# Substitutions in a minibinder against bacterial D-ribose pyranase

Target, D-ribose pyranase: MKKSPLLNIALSQLIASLGHGDSIVIGDAGLPVPPGVPLIDLALTRGVPGFMTTLQTILTEMQVEHHVLADELPLHSPQLAQQIDALGVADKRTLSHADFKRMTHSAKAVIRTGEFTPYANIILVAGVVF

Starting binder: SHQQRLRALARAYLAAYERLEEDDEDFEANLGRLVDDPAFLARVQQDYRRYDQAGREYFAFGGTSDHANQ

Predicted complex (target, then binder):
Amino acid sequence: MKKSPLLNIALSQLIASLGHGDSIVIGDAGLPVPPGVPLIDLALTRGVPGFMTTLQTILTEMQVEHHVLADELPLHSPQLAQQIDALGVADKRTLSHADFKRMTHSAKAVIRTGEFTPYANIILVAGVVF
Amino acid sequence: SHQQRLRALARAYLAAYERLEEDDEDFEANLGRLVDDPAFLARVQQDYRRYDQAGREYFAFGGTSDHANQ
């Protein structure tokens, strides 16, 4: 039986509030946060928290219907793209980074990490919790 | 007037957002080379701080998420 690794109260509250089809964004240190979208700023210093640690921790509590990555990610950050694919998150979709950023305008929150790897951003779309 | 102040805060909020977009373009266009540049990192952090401050001021003064209607 796993312990819940997610200790952040704001993240737990966010995830608990998600309805089917709502989205959240996990972004690197430089991803723009659209006006009016709540920011949960976890960035402490360069690389902390990392993108993968943050993603894996959120996935322990969030049921995901599909996720969105930038088209540019595997071209510029292939190791990170491989690590994300290995997690087996539900249906992968891709958009250009420009269109990815447009989609973030409808997110329930942007979670900012300390990640400095190019294109280390993901949109998670909430599925049905059974 | 209240409406003039609200519009000014909305413009400052959007301008600060546009600076974050410019920083993101520089970050991604240079394939991460700028991430080891302390001056660039300081700029990104300052732009993020200013963006956060502008948003807080806008919403505290009564702004709404639908800034396009202001």

Every structure and effect reported here comes from a computed prediction of the interface, not from measurement.

## Trial 1: D24M

With the starting binder as the template, D24M is predicted to be strongly deleterious. In helix 1, binder D24 rests against target P32, hydrogen-bonds to H97 and forms a salt bridge with K101. Methionine cannot replace those polar interactions, which may explain the loss, although the variant has no reliable bound structure to inspect.

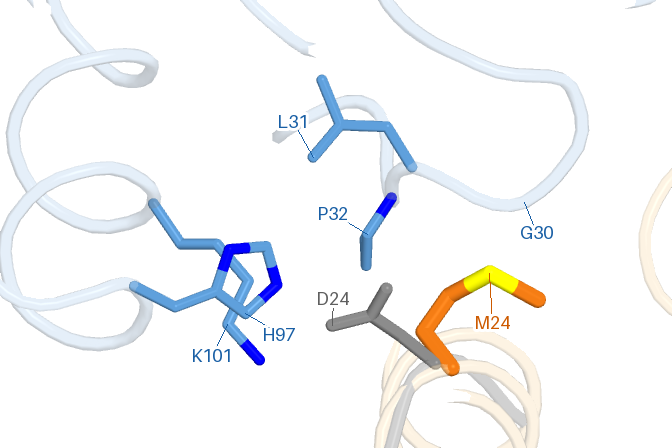
D24M overlaid on the template's pose, with the old side chain in gray, the new one in orange and target residues, including P32, H97 and K101, in blue. In every panel, a dashed line is a polar contact in that particular model; only those that persist from model to model count as bonds in the text.

## Trial 2: Y13A

Predicted binding is much weaker with Y13A. The template's tyrosine, in helix 1, lies against target P35 and hydrogen-bonds to the backbone of G36. The variant cannot be placed with confidence, but removing the ring and its hydroxyl presumably costs both interactions.

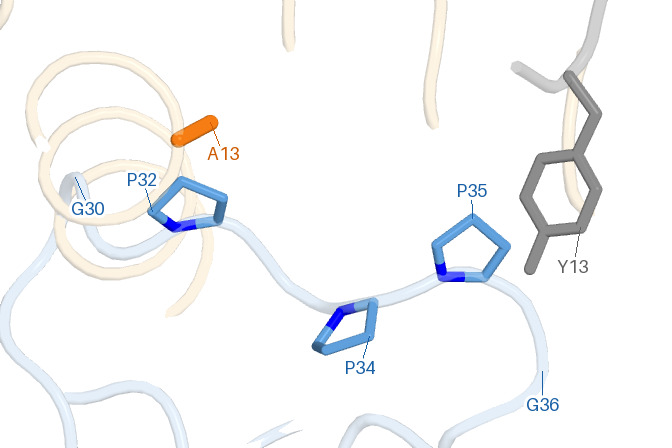
Y13A overlaid on the template's pose, near target P34, P35 and G36.

## Trial 3: D24T/V44L

The D24T/V44L variant is predicted to bind far worse, and its placement is uncertain. Threonine is polar but may be too short to reach target H97 and K101 as aspartate does. Binder V44, in helix 2, only grazes target A29. Trial 1 casts suspicion on position 24, but the two substitutions cannot be separated here.

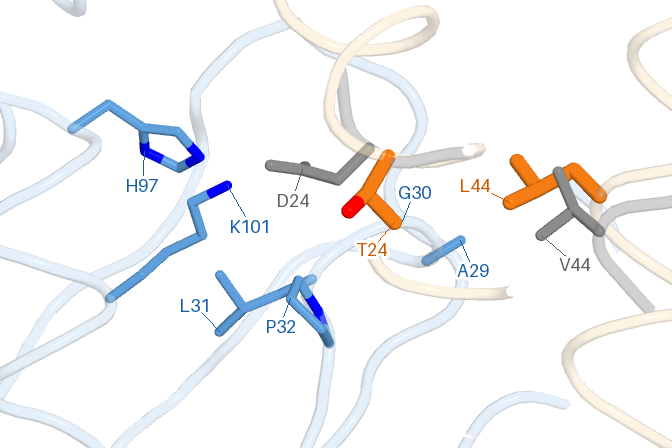
D24T/V44L with target A29, P32, H97 and K101.

## Trial 4: L20F

L20F is predicted to be deleterious. Binder L20, in helix 1, makes a hydrophobic contact with target P32. Phenylalanine is also nonpolar, so the difficulty may be its larger, more rigid shape, though no dependable model of the complex confirms this.

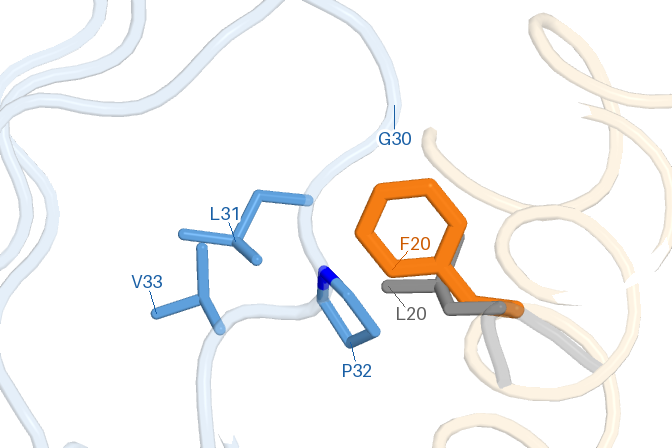
L20F beside the target stretch from G30 to V33.

## Trial 5: D36W

Predicted binding weakens with D36W. From the loop between the binder's helices, D36 forms a salt bridge with target R46. Tryptophan puts a bulky ring in place of the carboxylate, probably depriving the arginine of a polar partner. Where this variant sits is unresolved.

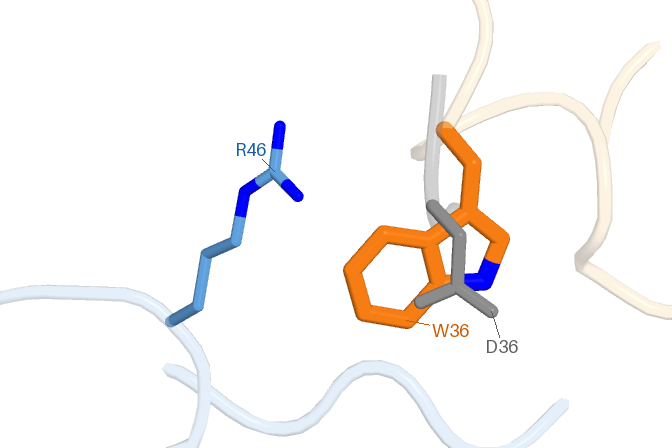
D36W with target R46.

## Trial 6: Y48D

Y48D brings a large drop in predicted binding. In helix 2, binder Y48 hydrogen-bonds to the backbone of target L31 and leans on V33 and R112. Aspartate might seem a good match for that arginine, but is probably too short to span the site. No trustworthy pose emerges, and the starting binder remains the template.

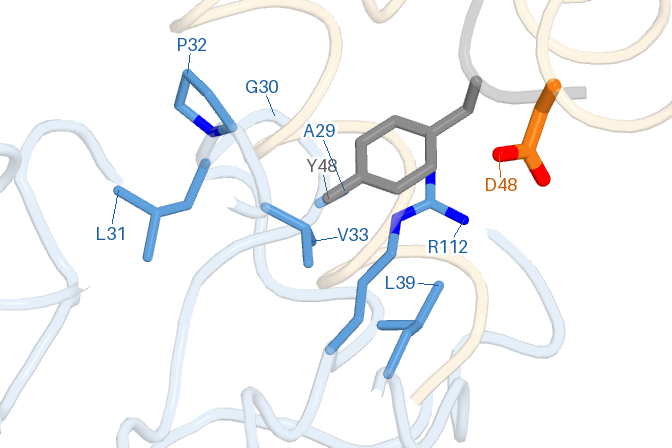
Y48D overlaid on the template's pose, near target L31, V33 and R112.

## Trial 7: V35F

V35F is predicted to be neutral. At the end of helix 1, valine touches target F116, while phenylalanine reaches A29 and G30 as well. Elsewhere, binder L14 loses contact with target P35. The larger ring appears to fit without a net advantage, and it is not kept.

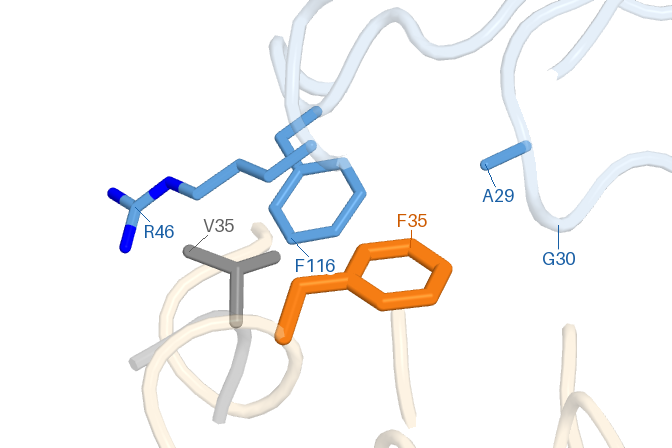
V35F with target A29, G30, R46 and F116.

## Trial 8: L31Y

The binder is predicted to bind better with L31Y. This helix 1 position changes partners: leucine touches target H76, whereas tyrosine lies against T117 and P118 in a target loop. Aromatic rings often sit well on proline, and contact with this loop plausibly accounts for the gain. The variant becomes the template.

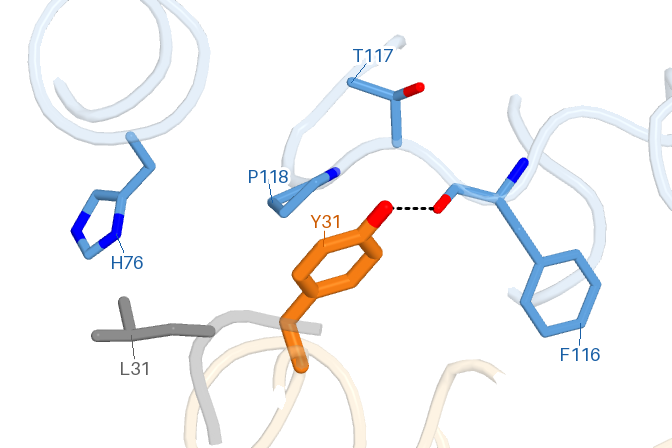
Binder L31Y with target H76, F116, T117 and P118.

## Trial 9: E28N/H67V

Together, E28N/H67V are predicted to be beneficial. Binder E28, in helix 1, holds a negative charge close to target D28, and asparagine removes that likely repulsion while staying against target Y119. In the binder's tail, H67 has no consistent partner, but valine meets target P35. Binder Y51 also gains contact with P35, while binder Y48 loses one with target L39. Either substitution could be responsible, and both enter the template.

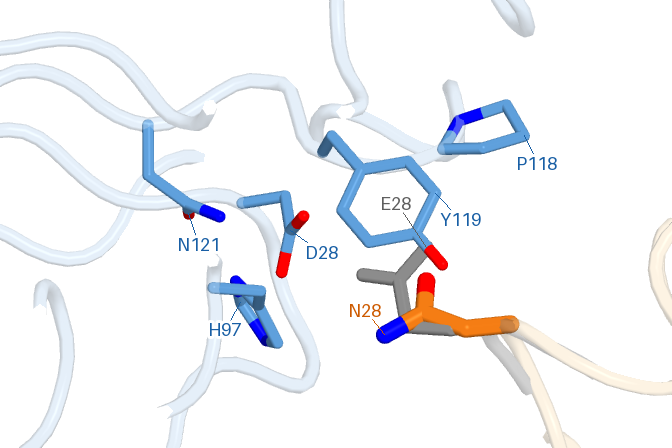
E28N with target D28, H97 and Y119.

## Trial 10: Y48R

Predicted binding is much stronger with Y48R, which is carried forward. Tyrosine touches target G30, V33 and R112 and hydrogen-bonds to the L31 backbone. Arginine bonds to the backbone of target A29 instead, and stays against R112 despite their like charges.

Elsewhere, binder N28 gains a hydrogen bond to the target Y119 backbone, and binder S65 meets target G36. Binder V35, L41 and Y51 give up interactions with target R46, F116 and V33, respectively. A long hydrogen-bond donor may suit this stretch of backbone, though such mixed changes do not fully explain the size of the gain.

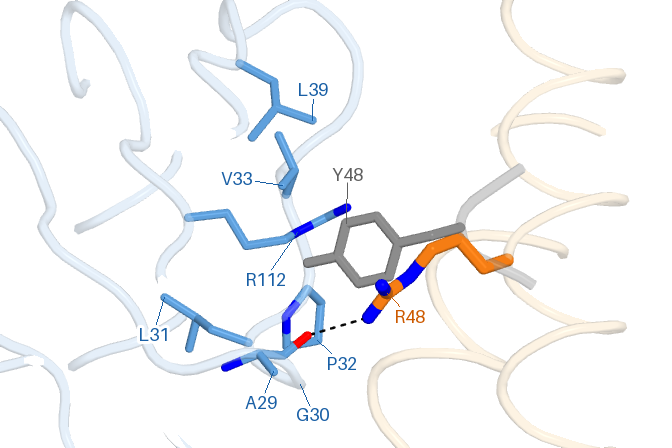
Y48R with target A29, L31, V33 and R112.

## Trial 11: S65N

S65N leaves predicted binding about the same. Either small polar residue in the binder's tail touches target G36, so asparagine appears to add little. Binder N28 loses its hydrogen bond to the target Y119 backbone without evident cost. The template keeps serine.

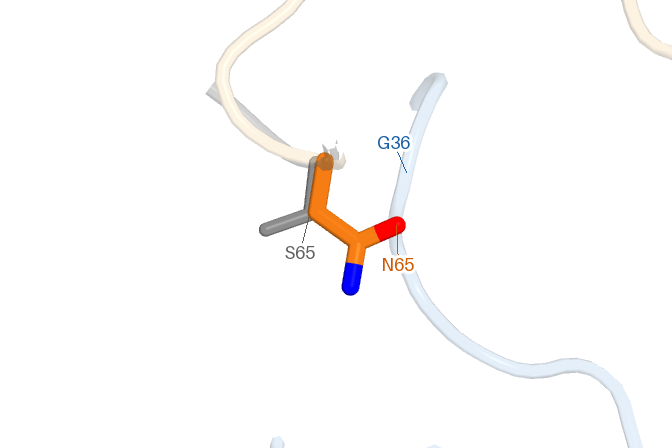
S65N with target G36.

## Trial 12: Y17F/Y31P

The pair Y17F/Y31P is predicted to be neutral and is not adopted. In helix 1, F17 retains the tyrosine's contacts with target P32, V33, P34, P35 and H105 but lacks its hydrogen bond to H105, suggesting that the ring matters more than the hydroxyl. Binder P31 still meets target P118 and adds F116, although proline generally strains a helix.

Binder L14, L20 and E21 lose contacts with the target prolines, while E21 reaches target K101 and binder F27 reaches target D28 and A29. Opposing effects of the two substitutions could be cancelling.

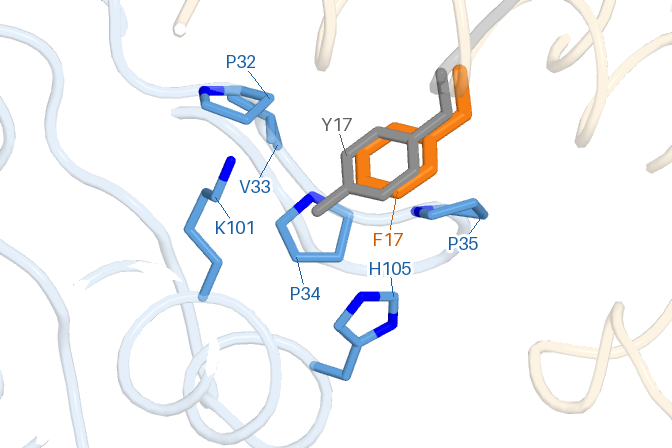
Y17F with target P32 through P35 and H105.

## Trial 13: R48F

The R48F variant is predicted to bind worse. Phenylalanine covers target G30, V33 and R112, much as tyrosine does, but cannot make arginine's hydrogen bond to the A29 backbone. Binder S65 also leaves target G36, and new interactions at binder E21, N28 and V35 do not make up the difference. Taken with Y48D and Y48R, this suggests that the position rewards both reach and a bond to the target backbone. R48 stays.

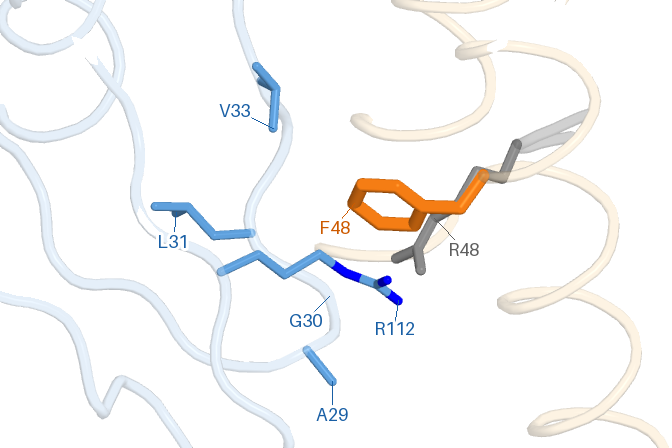
R48F with target A29, G30, V33 and R112.

## Trial 14: D36N

Little changes in predicted binding with D36N. The salt bridge from the binder's loop to target R46 becomes a hydrogen bond, and the backbone of binder V35 also bonds to that arginine. Set beside D36W, this implies that a compact polar partner is enough, charged or not. The template retains D36.

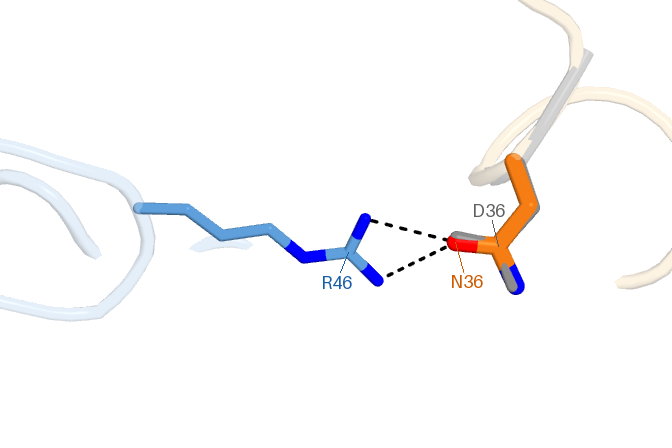
D36N with target R46.

## Trial 15: Y17A

Y17A is predicted to be highly deleterious. Tyrosine spans target P32 through P35 and H105, whereas alanine reaches only P35. Binder L20 also comes away from target P32, and added interactions at binder E21 and Y51 do not compensate. Since phenylalanine is tolerated in trial 12, the missing aromatic surface is the likely cause.

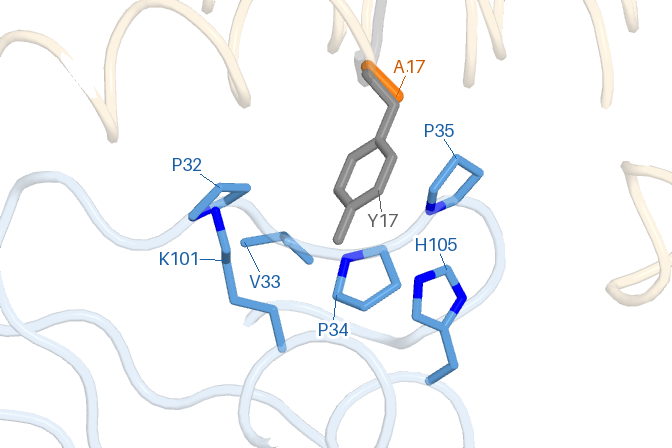
Y17A with target P32 through P35 and H105.

## Trial 16: Y13E

With Y13E, predicted binding falls sharply. Glutamate still touches target P35, but the hydrogen bond to the G36 backbone disappears, and binder L14 and V67 both lose contact with P35. As with alanine, the replacement seems unable to match a ring that covers the proline while presenting a hydroxyl to the backbone.

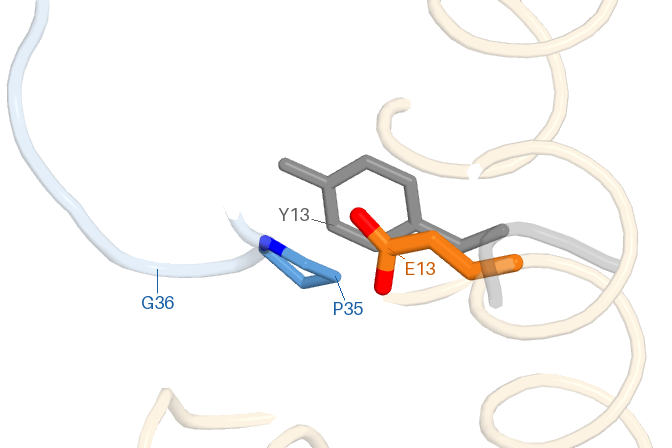
Y13E with target P35 and G36.

## Trial 17: Y17R/E21Q

Y17R/E21Q gives far weaker predicted binding, with no reliable arrangement of the complex. In the template, binder Y17 covers the target's proline-rich loop and E21, a helical turn away, touches target P32. Arginine may fit that surface poorly and bring positive charge near target K101 just as glutamine removes a negative one. Neither substitution is tested alone.

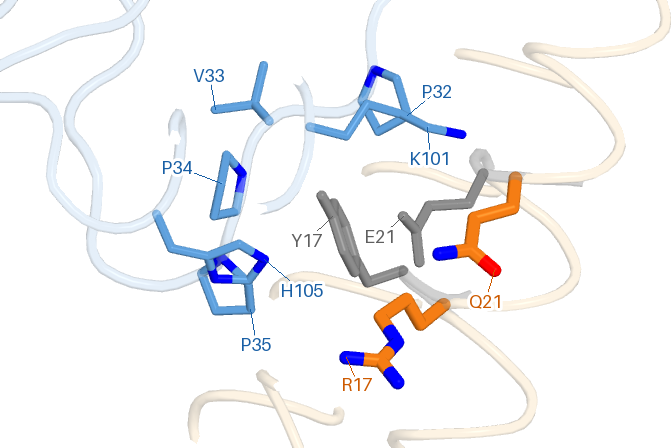
Y17R/E21Q with target P32 through P35, K101 and H105.

## Trial 18: D24H

D24H is predicted to be neutral, so the template stands. Aspartate bonds to target H97 and K101 but lies near the like charge of D28. Histidine gives up those bonds, hydrogen-bonds to target D28 and touches G30 and L31 as well as P32. Binder Y31 also gains contact with target F116. Unlike methionine or threonine on the starting template, histidine appears to offer a workable alternative set of polar contacts.

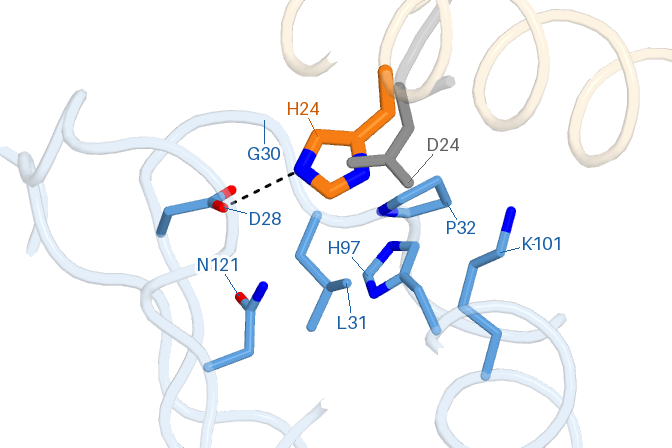
D24H with target D28, P32, H97 and K101.

## The final design

The best design in the series is the template from trial 10, carrying E28N/L31Y/Y48R/H67V. It is predicted to bind far better than the start, with a confidently modelled interface.

Final binder: SHQQRLRALARAYLAAYERLEEDDEDFNANYGRLVDDPAFLARVQQDRRRYDQAGREYFAFGGTSDVANQ

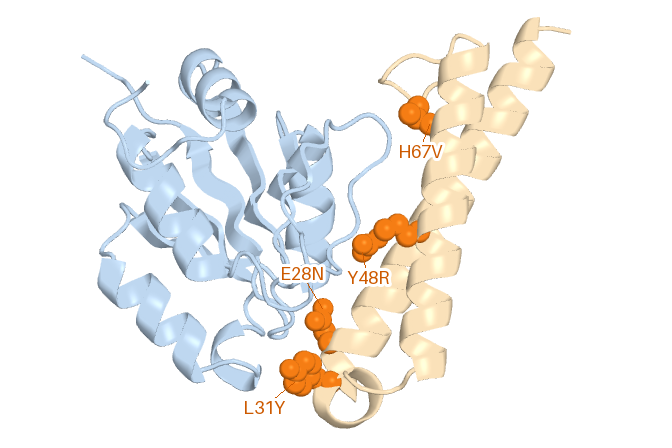
The whole final complex, with the target in pale blue, the binder in pale orange and the E28N/L31Y/Y48R/H67V side chains as orange spheres.

## What this target wants from a binder

The predictions favor aromatic cover for the target loop from P32 to G36. Binder position 13 does best with tyrosine, which also bonds to the backbone, while position 17 appears to need a ring more than a hydroxyl. Nearby, position 20 prefers leucine to phenylalanine. At position 31, tyrosine against target P118 improves on leucine, although proline is tolerated in one paired substitution.

Among the binder's polar contacts, position 48 favors a long donor that reaches the target backbone around A29, with arginine the best tried. Position 24 accepts aspartate or histidine at the patch formed by target D28, H97 and K101, and position 36 accepts aspartate or asparagine opposite target R46. An uncharged N28 near target D28 and a nonpolar V67 on target P35 are favored as a pair.

The predictions argue against small or charged replacements for the rings at binder positions 13 and 17, a short acid or a purely nonpolar ring at 48, and large hydrophobic side chains at 24 and 36.